# Side-chain replacements in a minibinder against a putative DNA repair protein

The starting design was a 72-residue minibinder that sat with its first helix and first strand against its target, a putative DNA repair protein from Pseudobdellovibrio exovorus. All structures and effects on binding described here were computed, and should be read as plausible estimates, not measurements.

Target sequence: MSISPCASFYFLLLRHLFQKSNESFWVIYLDSALEFIAIQRMATGQPNFCLVKPQKIFKSALLLDAQALVLAHNHPSLNVQPTPADIRMTQQLIKKGHLLQLPILDHIIFTDKNYFSFKENNLI

Starting binder sequence: MSKIPVSKELARKLIKTKDSKVKDGEPDSVQFYLLDEKGELRYFAFLDPETGEFMIRDLITGIQILYEEVLQ

This is the structural model for those sequences.
């Protein structure tokens, strides 16, 4: 069984997806060995806010037979600190994931140069 | 360019994520980035918004194929 990747590993993949002009939300779907299945672009929102449809996330997760998720989104402002809305959204998704036995292992806010990990900062 | 290697099992799962309410010609949530065997981002899998066909784009070569042949 492989060792679960850390936030810096996910960031090395995510930085290539960074879009300076738009906030986008991404979901990394992981299998039972915590290996990547796919990375999905869930939403392209307005700057600093992104509409996330939880049913779309979990529909995809179930259809892909994902066993765990990692959430990510970019901040066009280049400030990777989570907003209160980011924190509330993440808490709601974690709660819904627990009900579906789909743990959310981390939420990574990123730019092309740096990241903030909820897990590293004890917010998960 | 020849076929882009993505497993039939994965491709079927990705296609099934299509929103049943969204018909041909509408943007869809089927927009997936896939890793190669070395763990690097290599492929972009999506539904063509005009035709509804499932396409795989190789992000390195730029070559894009219709995945239908692999799903048989």
């Amino acid at each position: 069984m492989s060792i679960s990747p850390c936030a810096s590993f996910y960031f090395l993949l995510l930085r290539h997806l960074f879009q300076k002009s738009n906030e986008s939300f991404w979901v990394i779907y992981l299998d039972s060995a915590l290996e990547f299945i796919a990375i999905q672009r869930m939403a392209t929102g307005q700057p600093n806010f992104c509409l996330v449809k939880p049913q779309k996330i979990f529909k995809s997760a179930l259809l892909l037979d994902a066993q765990a998720l990692v959430l990510a989104h970019n901040h066009p402002s280049l400030n990777v600190q989570p907003t209160p809305a980011d924190i509330r959204m993440t808490q709601q998704l974690i709660k819904k994931g627990h009900l579906l036995q789909l743990p959310i292992l981390d939420h990574i806010i990123f730019t092309d140069k740096n990241y903030f990990s909820f897990k590293e900062n004890n917010l998960i | 360019m020849s076929k882009i290697p993505v497993s039939k099992e994965l491709a079927r799962k990705l296609i099934k994520t299509k929103d049943s309410k969204v018909k041909d010609g509408e943007p869809d949530s089927v927009q997936f980035y896939l890793l190669d065997e070395k763990g690097e981002l290599r492929y972009f899998a999506f539904l063509d918004p005009e035709t509804g066909e499932f396409m795989i784009r190789d992000l390195i070569t730029g070559i894009q194929i219709l995945y239908e042949e692999v799903l048989q």

The binder's strand paired with a target strand through backbone hydrogen bonds, from Q31 to target R41 and from Y33 to target I39. On one side of this pairing, binder K13, L14, K16, T17 and K18 lay along the target helix bearing K59, S60, L63 and L64. On the other, binder Y33, L35 and L41 met a hydrophobic patch around target L13 and L17.

Each round made one replacement in the template, the best design so far, and was compared with it. A replacement was carried forward only where stated.

## The helix and the loop leading into the strand

Round 1 made T17Q, which was expected to hurt binding severely. T17 had rested against target S60 and L63, whereas the glutamine variant could not be placed reliably on the target. Trading threonine's methyl group for a flexible, polar amide may have been a poor match for the leucine surface.

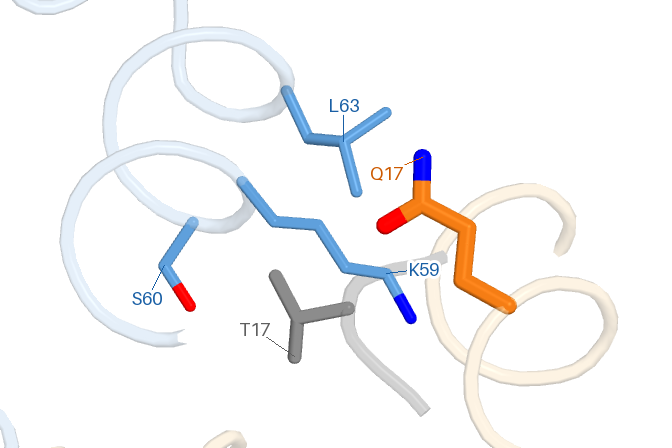
T17Q laid onto the earlier pose beside target K59, S60 and L63, with the old side chain gray, the new one orange and target residues blue. Dashes in these pictures mark polar contacts in a single prediction; some don't hold up in repeat predictions, and the text doesn't count them.

Predicted affinity fell with D28E in round 2. Neither acid made a lasting target contact from this loop position, although binder F32 gained one with target Y29. The contacts did not explain the decline.

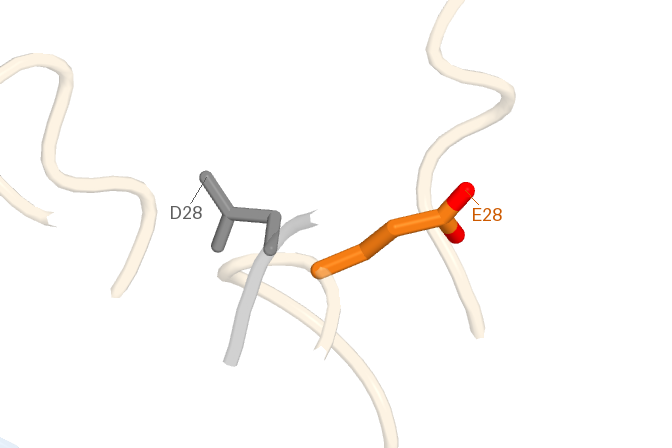
D28E, with no target residue near enough to be drawn.

In round 3, Q31E was expected to reduce affinity. Glutamate kept the backbone pairing with target R41 and added a salt bridge to it. Such ion pairs can yield little, since both charges must shed water, but the cause of the loss was unclear.

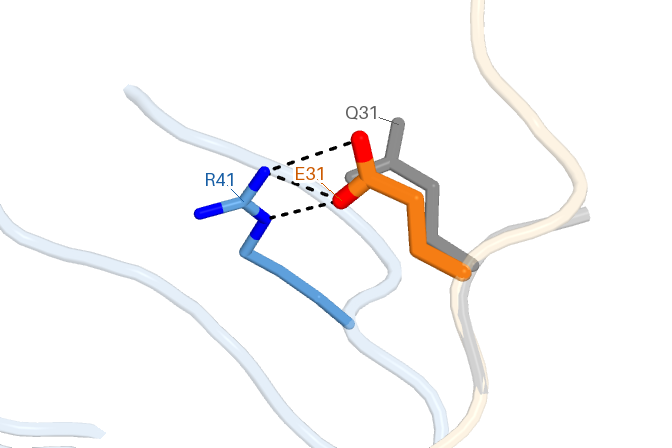
Q31E beside target R41.

With D19G in round 4, predicted affinity decreased. The aspartate had only grazed target K59, and glycine had no persistent contact. Glycine's low helix propensity may have mattered, as may the loss of a negative charge near the lysine.

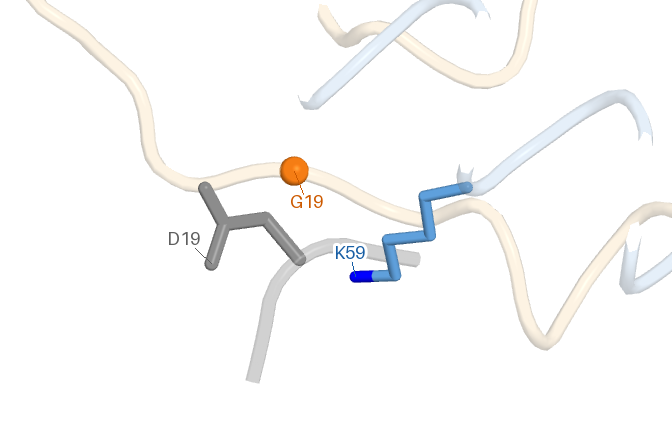
D19G beside target K59.

## The hydrophobic contacts and the strand's flanks

Round 5 introduced L41Y, and predicted affinity fell sharply. L41, in a binder loop, had nestled against target L13 and L17; with tyrosine, no dependable binding arrangement emerged. A rigid ring tipped with a hydroxyl probably fitted this aliphatic patch poorly.

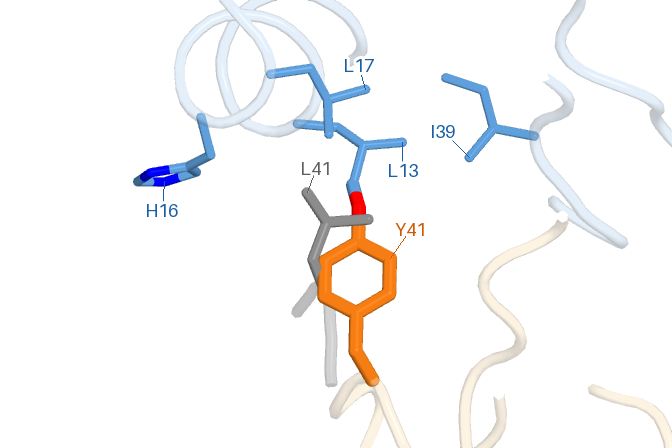
L41Y beside target L13, H16, L17 and I39.

F32W, in round 6, was expected to reduce affinity greatly. F32 had reached from the strand to target A38, Q40 and L64. Tryptophan touched these and also target Y29, I39 and S60, but the binder moved, losing the backbone pairing of Q31 with target R41 and the contact of L41 with target L13. The larger ring apparently made room for itself at the expense of the surrounding interface.

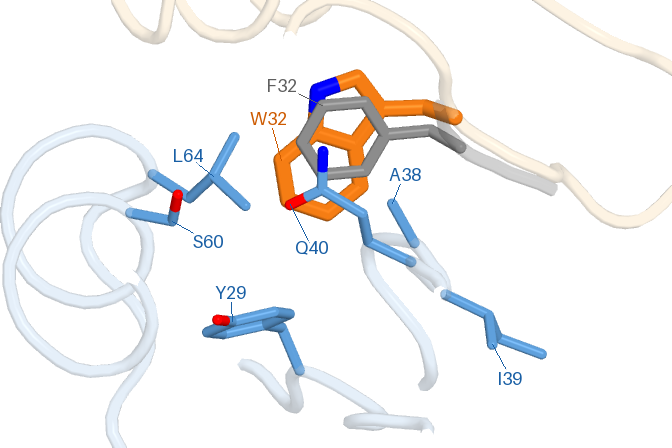
F32W among target Y29, A38, I39, Q40, S60 and L64.

Round 7 tested L41I, and predicted affinity decreased steeply. Where leucine had engaged target L13 and L17, isoleucine left the binder's placement uncertain. The two isomers are similarly hydrophobic, but isoleucine branches nearer the backbone. Together with the tyrosine result, this suggested a need for leucine's particular shape.

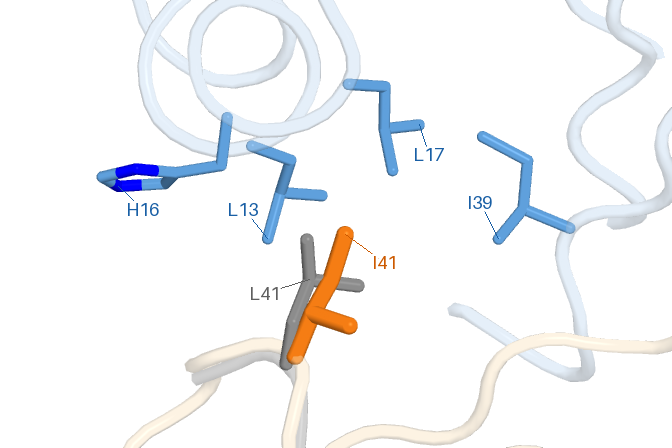
L41I beside target L13, H16, L17 and I39.

In round 8, S29N was expected to enhance affinity. S29 had formed a hydrogen bond from its backbone to target Q40, while N29 had no consistent target contact in this model. The contacts therefore did not account for the gain, though asparagine may have suited the loop's conformation. The S29N design became the template.

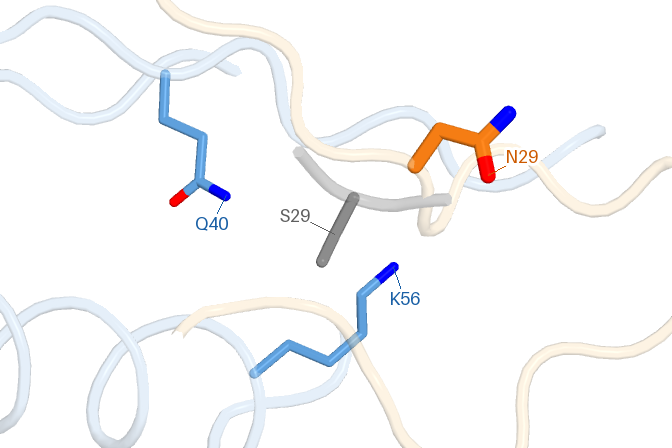
S29N beside target Q40 and K56.

Predicted affinity fell heavily with Y33W in round 9. Y33 had both leaned on target L17 and paired through its backbone with target I39. The tryptophan variant yielded no trustworthy complex, perhaps because the broader indole could not be accommodated while the strands stayed paired.

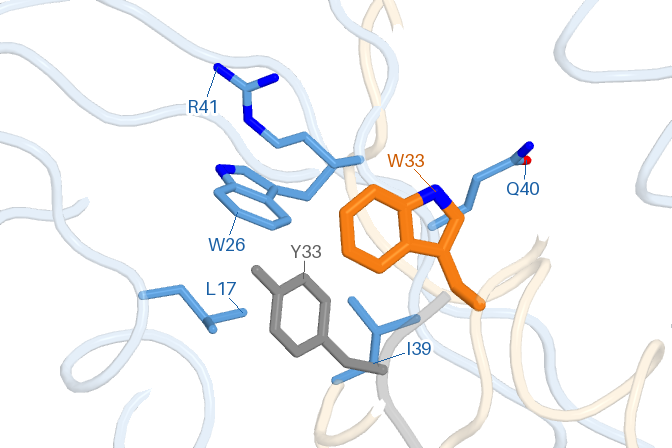
Y33W laid onto the earlier pose beside target L17, W26, I39, Q40 and R41.

## The helix face and its adjoining loop

Round 10 made T17F, which left predicted affinity about level. Phenylalanine kept threonine's contacts with target S60 and L63 and also reached target L64. Binder K13 exchanged its salt bridge with target D65 for a hydrogen bond to the backbone of target L64. Binder S20 gained contact with target L63, but L14 and K16 lost their hold on the target leucines, and K21 came near the like charge of target K59.

These changes seemingly cancelled, and T17 stayed. Since a large ring was tolerated, glutamine's earlier penalty more likely reflected polarity than size.

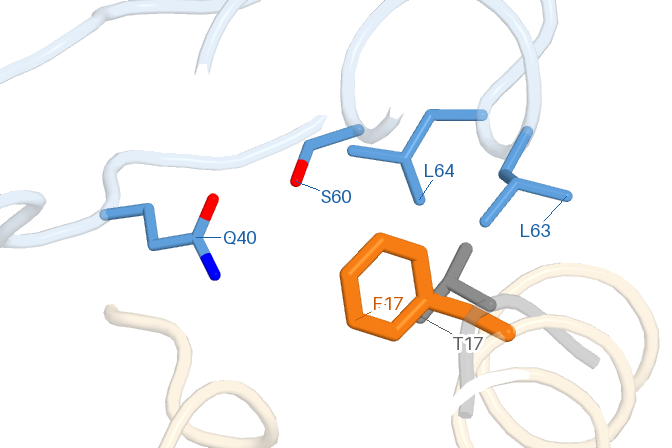
T17F beside target Q40, S60, L63 and L64, with the old binder laid onto the new pose.

E26D, in round 11, was expected to hurt binding. Neither residue held a regular target contact, although the backbone of binder D28 gained a hydrogen bond to target K56. The shorter acid may have altered the loop, but the contacts offered no clear explanation.

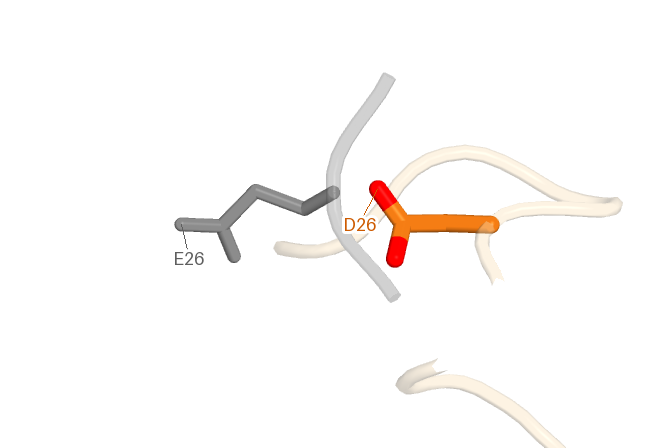
E26D, with the old binder laid onto the new pose and no target residue near enough to be drawn.

Round 12 brought P27K, and predicted affinity decreased. In the template, P27 had lain against target A43 and G45. Lysine lost these contacts, and the backbone pairing of Q31 with target R41 also disappeared. Proline's ring probably supplied both a compact contact surface and a restraint on the loop entering the strand.

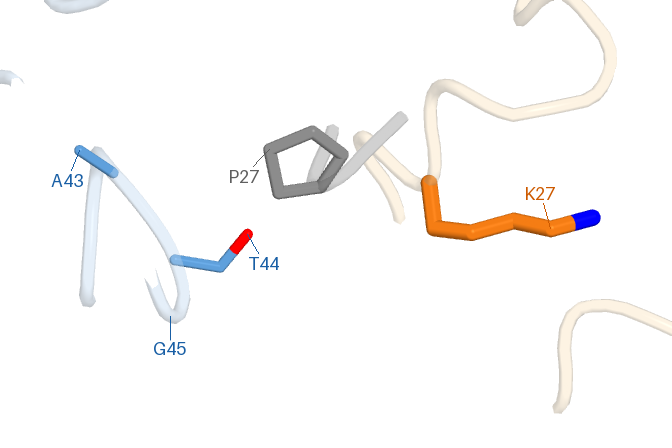
P27K beside target A43, T44 and G45.

With K21F in round 13, predicted affinity rose markedly. K21 had made no stable target contact, whereas phenylalanine reached from the helix to target Q40, K56 and K59. Binder S20 now touched and hydrogen-bonded to target K59, and the backbone bond from K18 to that residue was lost. Binder K13 also settled against target D65.

Lysine and glutamine have polar tips but hydrocarbon stems that a ring can cover. The gain probably came from such burial, perhaps aided by removing a positive charge beside the target lysines. The K21F/S29N design became the template.

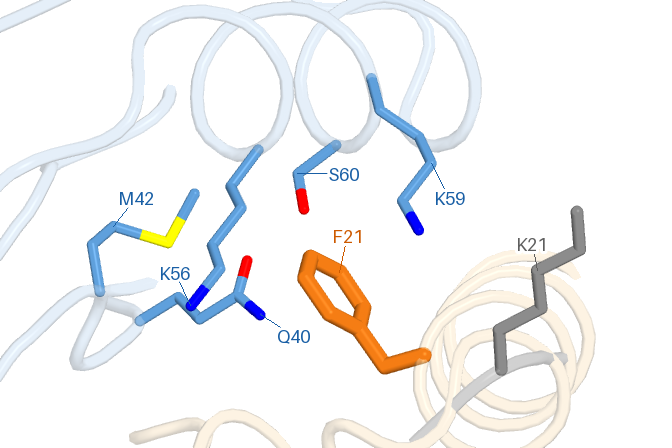
K21F among target Q40, M42, K56, K59 and S60, with the old binder laid onto the new pose.

Round 14 made F21N, which was expected to reduce affinity substantially. In place of the ring's contacts with target Q40, K56 and K59, asparagine merely brushed K56. Binder S20 lost its packing against target K59, E26 lost its packing against target K56, and N29 lost a hydrogen bond to the backbone of target M42. A new hydrogen bond from Q31 to target R41 did not compensate. Because asparagine is also neutral, the result suggested that phenylalanine contributed more than charge removal.

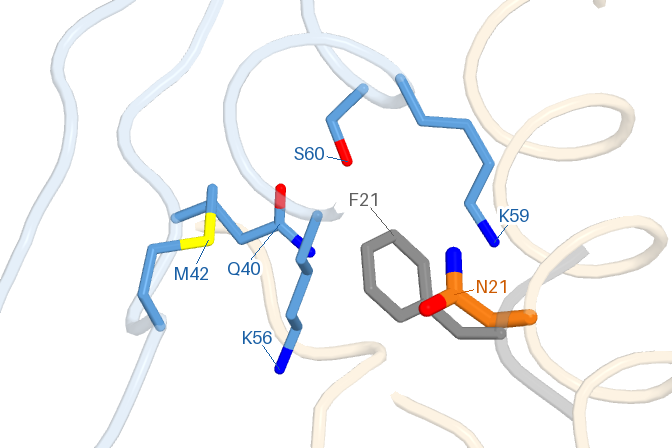
F21N among target Q40, M42, K56, K59 and S60.

## The strand and its approach

N29D, in round 15, was expected neither to help nor to hurt. In the template containing F21, N29 touched target K56 and hydrogen-bonded to it and to the backbone of target M42, while its own backbone bonded to target Q40. Aspartate kept the Q40 bond, formed a salt bridge with K56 and bonded to the backbone of target A43 instead of M42. One polar network apparently substituted for another, and N29 was retained.

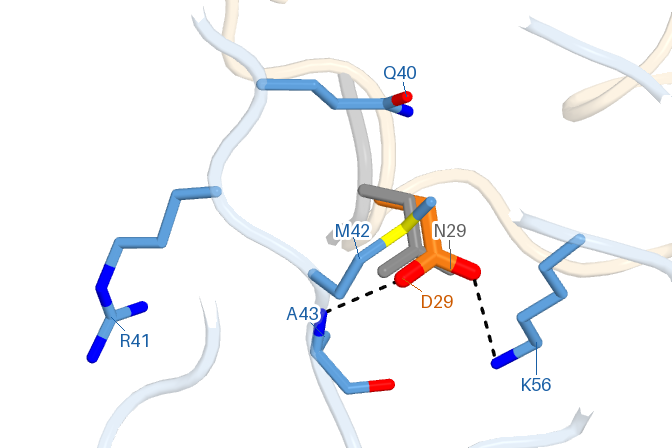
N29D beside target Q40, R41, M42, A43 and K56.

Predicted affinity fell considerably with L34N in round 16. L34 had sat against target A38; asparagine lost that contact, and the binder changed position. A small polar side chain with low strand propensity probably weakened the hydrophobic packing and perhaps the strand itself.

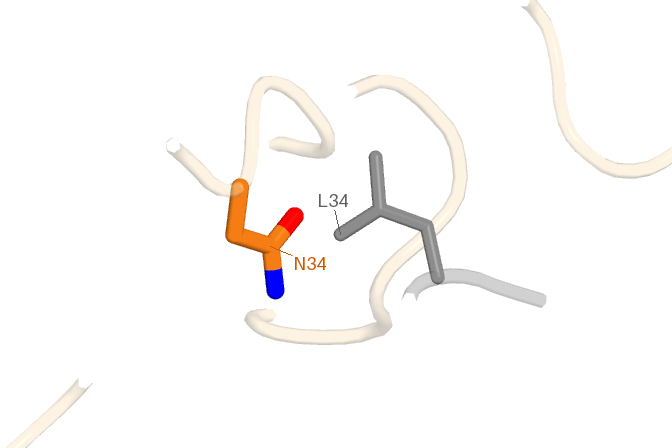
L34N, with the old binder laid onto the new pose and no target residue near enough to be drawn.

Round 17 applied Q31E to the current template, and predicted affinity was essentially unchanged. Both residues paired with the backbone of target R41 and lay against that residue, and glutamate again added a salt bridge. The penalty of round 3 did not recur, so the effect seemed to depend on context, but in neither template did the ion pair bring a predicted benefit.

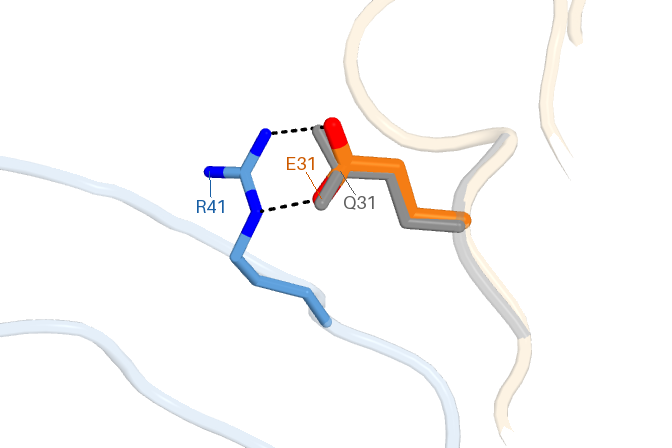
Q31E beside target R41.

In round 18, D28S was expected to have little effect on affinity. D28 had skimmed target R41, serine made no sustained contact, and binder Q31 gained a hydrogen bond to R41. With glutamate unfavorable earlier and serine tolerated here, this position seemed to accept short polar residues without requiring a charge.

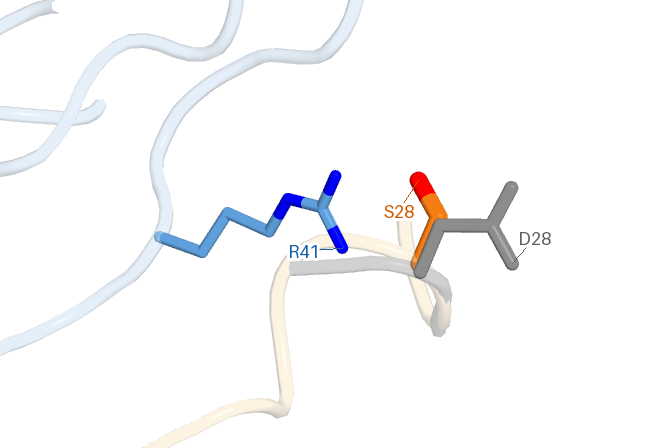
D28S beside target R41.

## The resulting complex

The best design overall was K21F/S29N. Its predicted affinity was far above that of the start, and its interface was modelled with confidence.

Final binder sequence: MSKIPVSKELARKLIKTKDSFVKDGEPDNVQFYLLDEKGELRYFAFLDPETGEFMIRDLITGIQILYEEVLQ

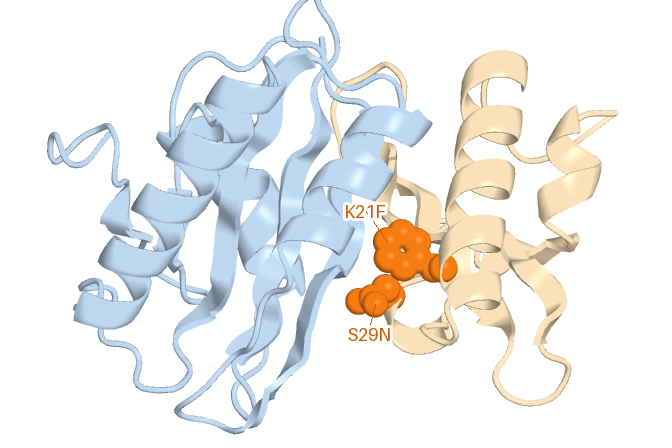
The whole final complex, with the target pale blue, the binder pale orange and the side chains differing from the start shown as orange spheres.

The predictions favored a binder that paired its strand with target I39 and R41 and kept closely fitting hydrophobic side chains on either side. These were F32 by target Q40, Y33 by target L17, L34 by target A38, and L41 by target L13 and L17. Tryptophan at 32 or 33, asparagine at 34, and tyrosine or isoleucine at 41 were all strongly disfavored. Binder L35 and L14 also supplied hydrophobic contacts but were not varied.

On the helix, the predictions favored an aromatic ring at binder position 21 against target Q40, K56 and K59, over either lysine or asparagine. Position 17, facing target S60 and L63, suited a side chain with some nonpolar surface, threonine or phenylalanine, rather than glutamine. Glycine at 19 was best avoided.

In the loop, they favored glutamate at 26, proline at 27, a short polar residue at 28, and asparagine or aspartate at 29 near target K56. The final model held salt bridges from binder K13, D24 and E26 to target D65, K59 and K56, respectively, but adding others at 29 or 31 brought no predicted gain. Overall, the predictions favored covering the stems of the target's lysines with a ring while leaving the strand pairing and its hydrophobic fit undisturbed.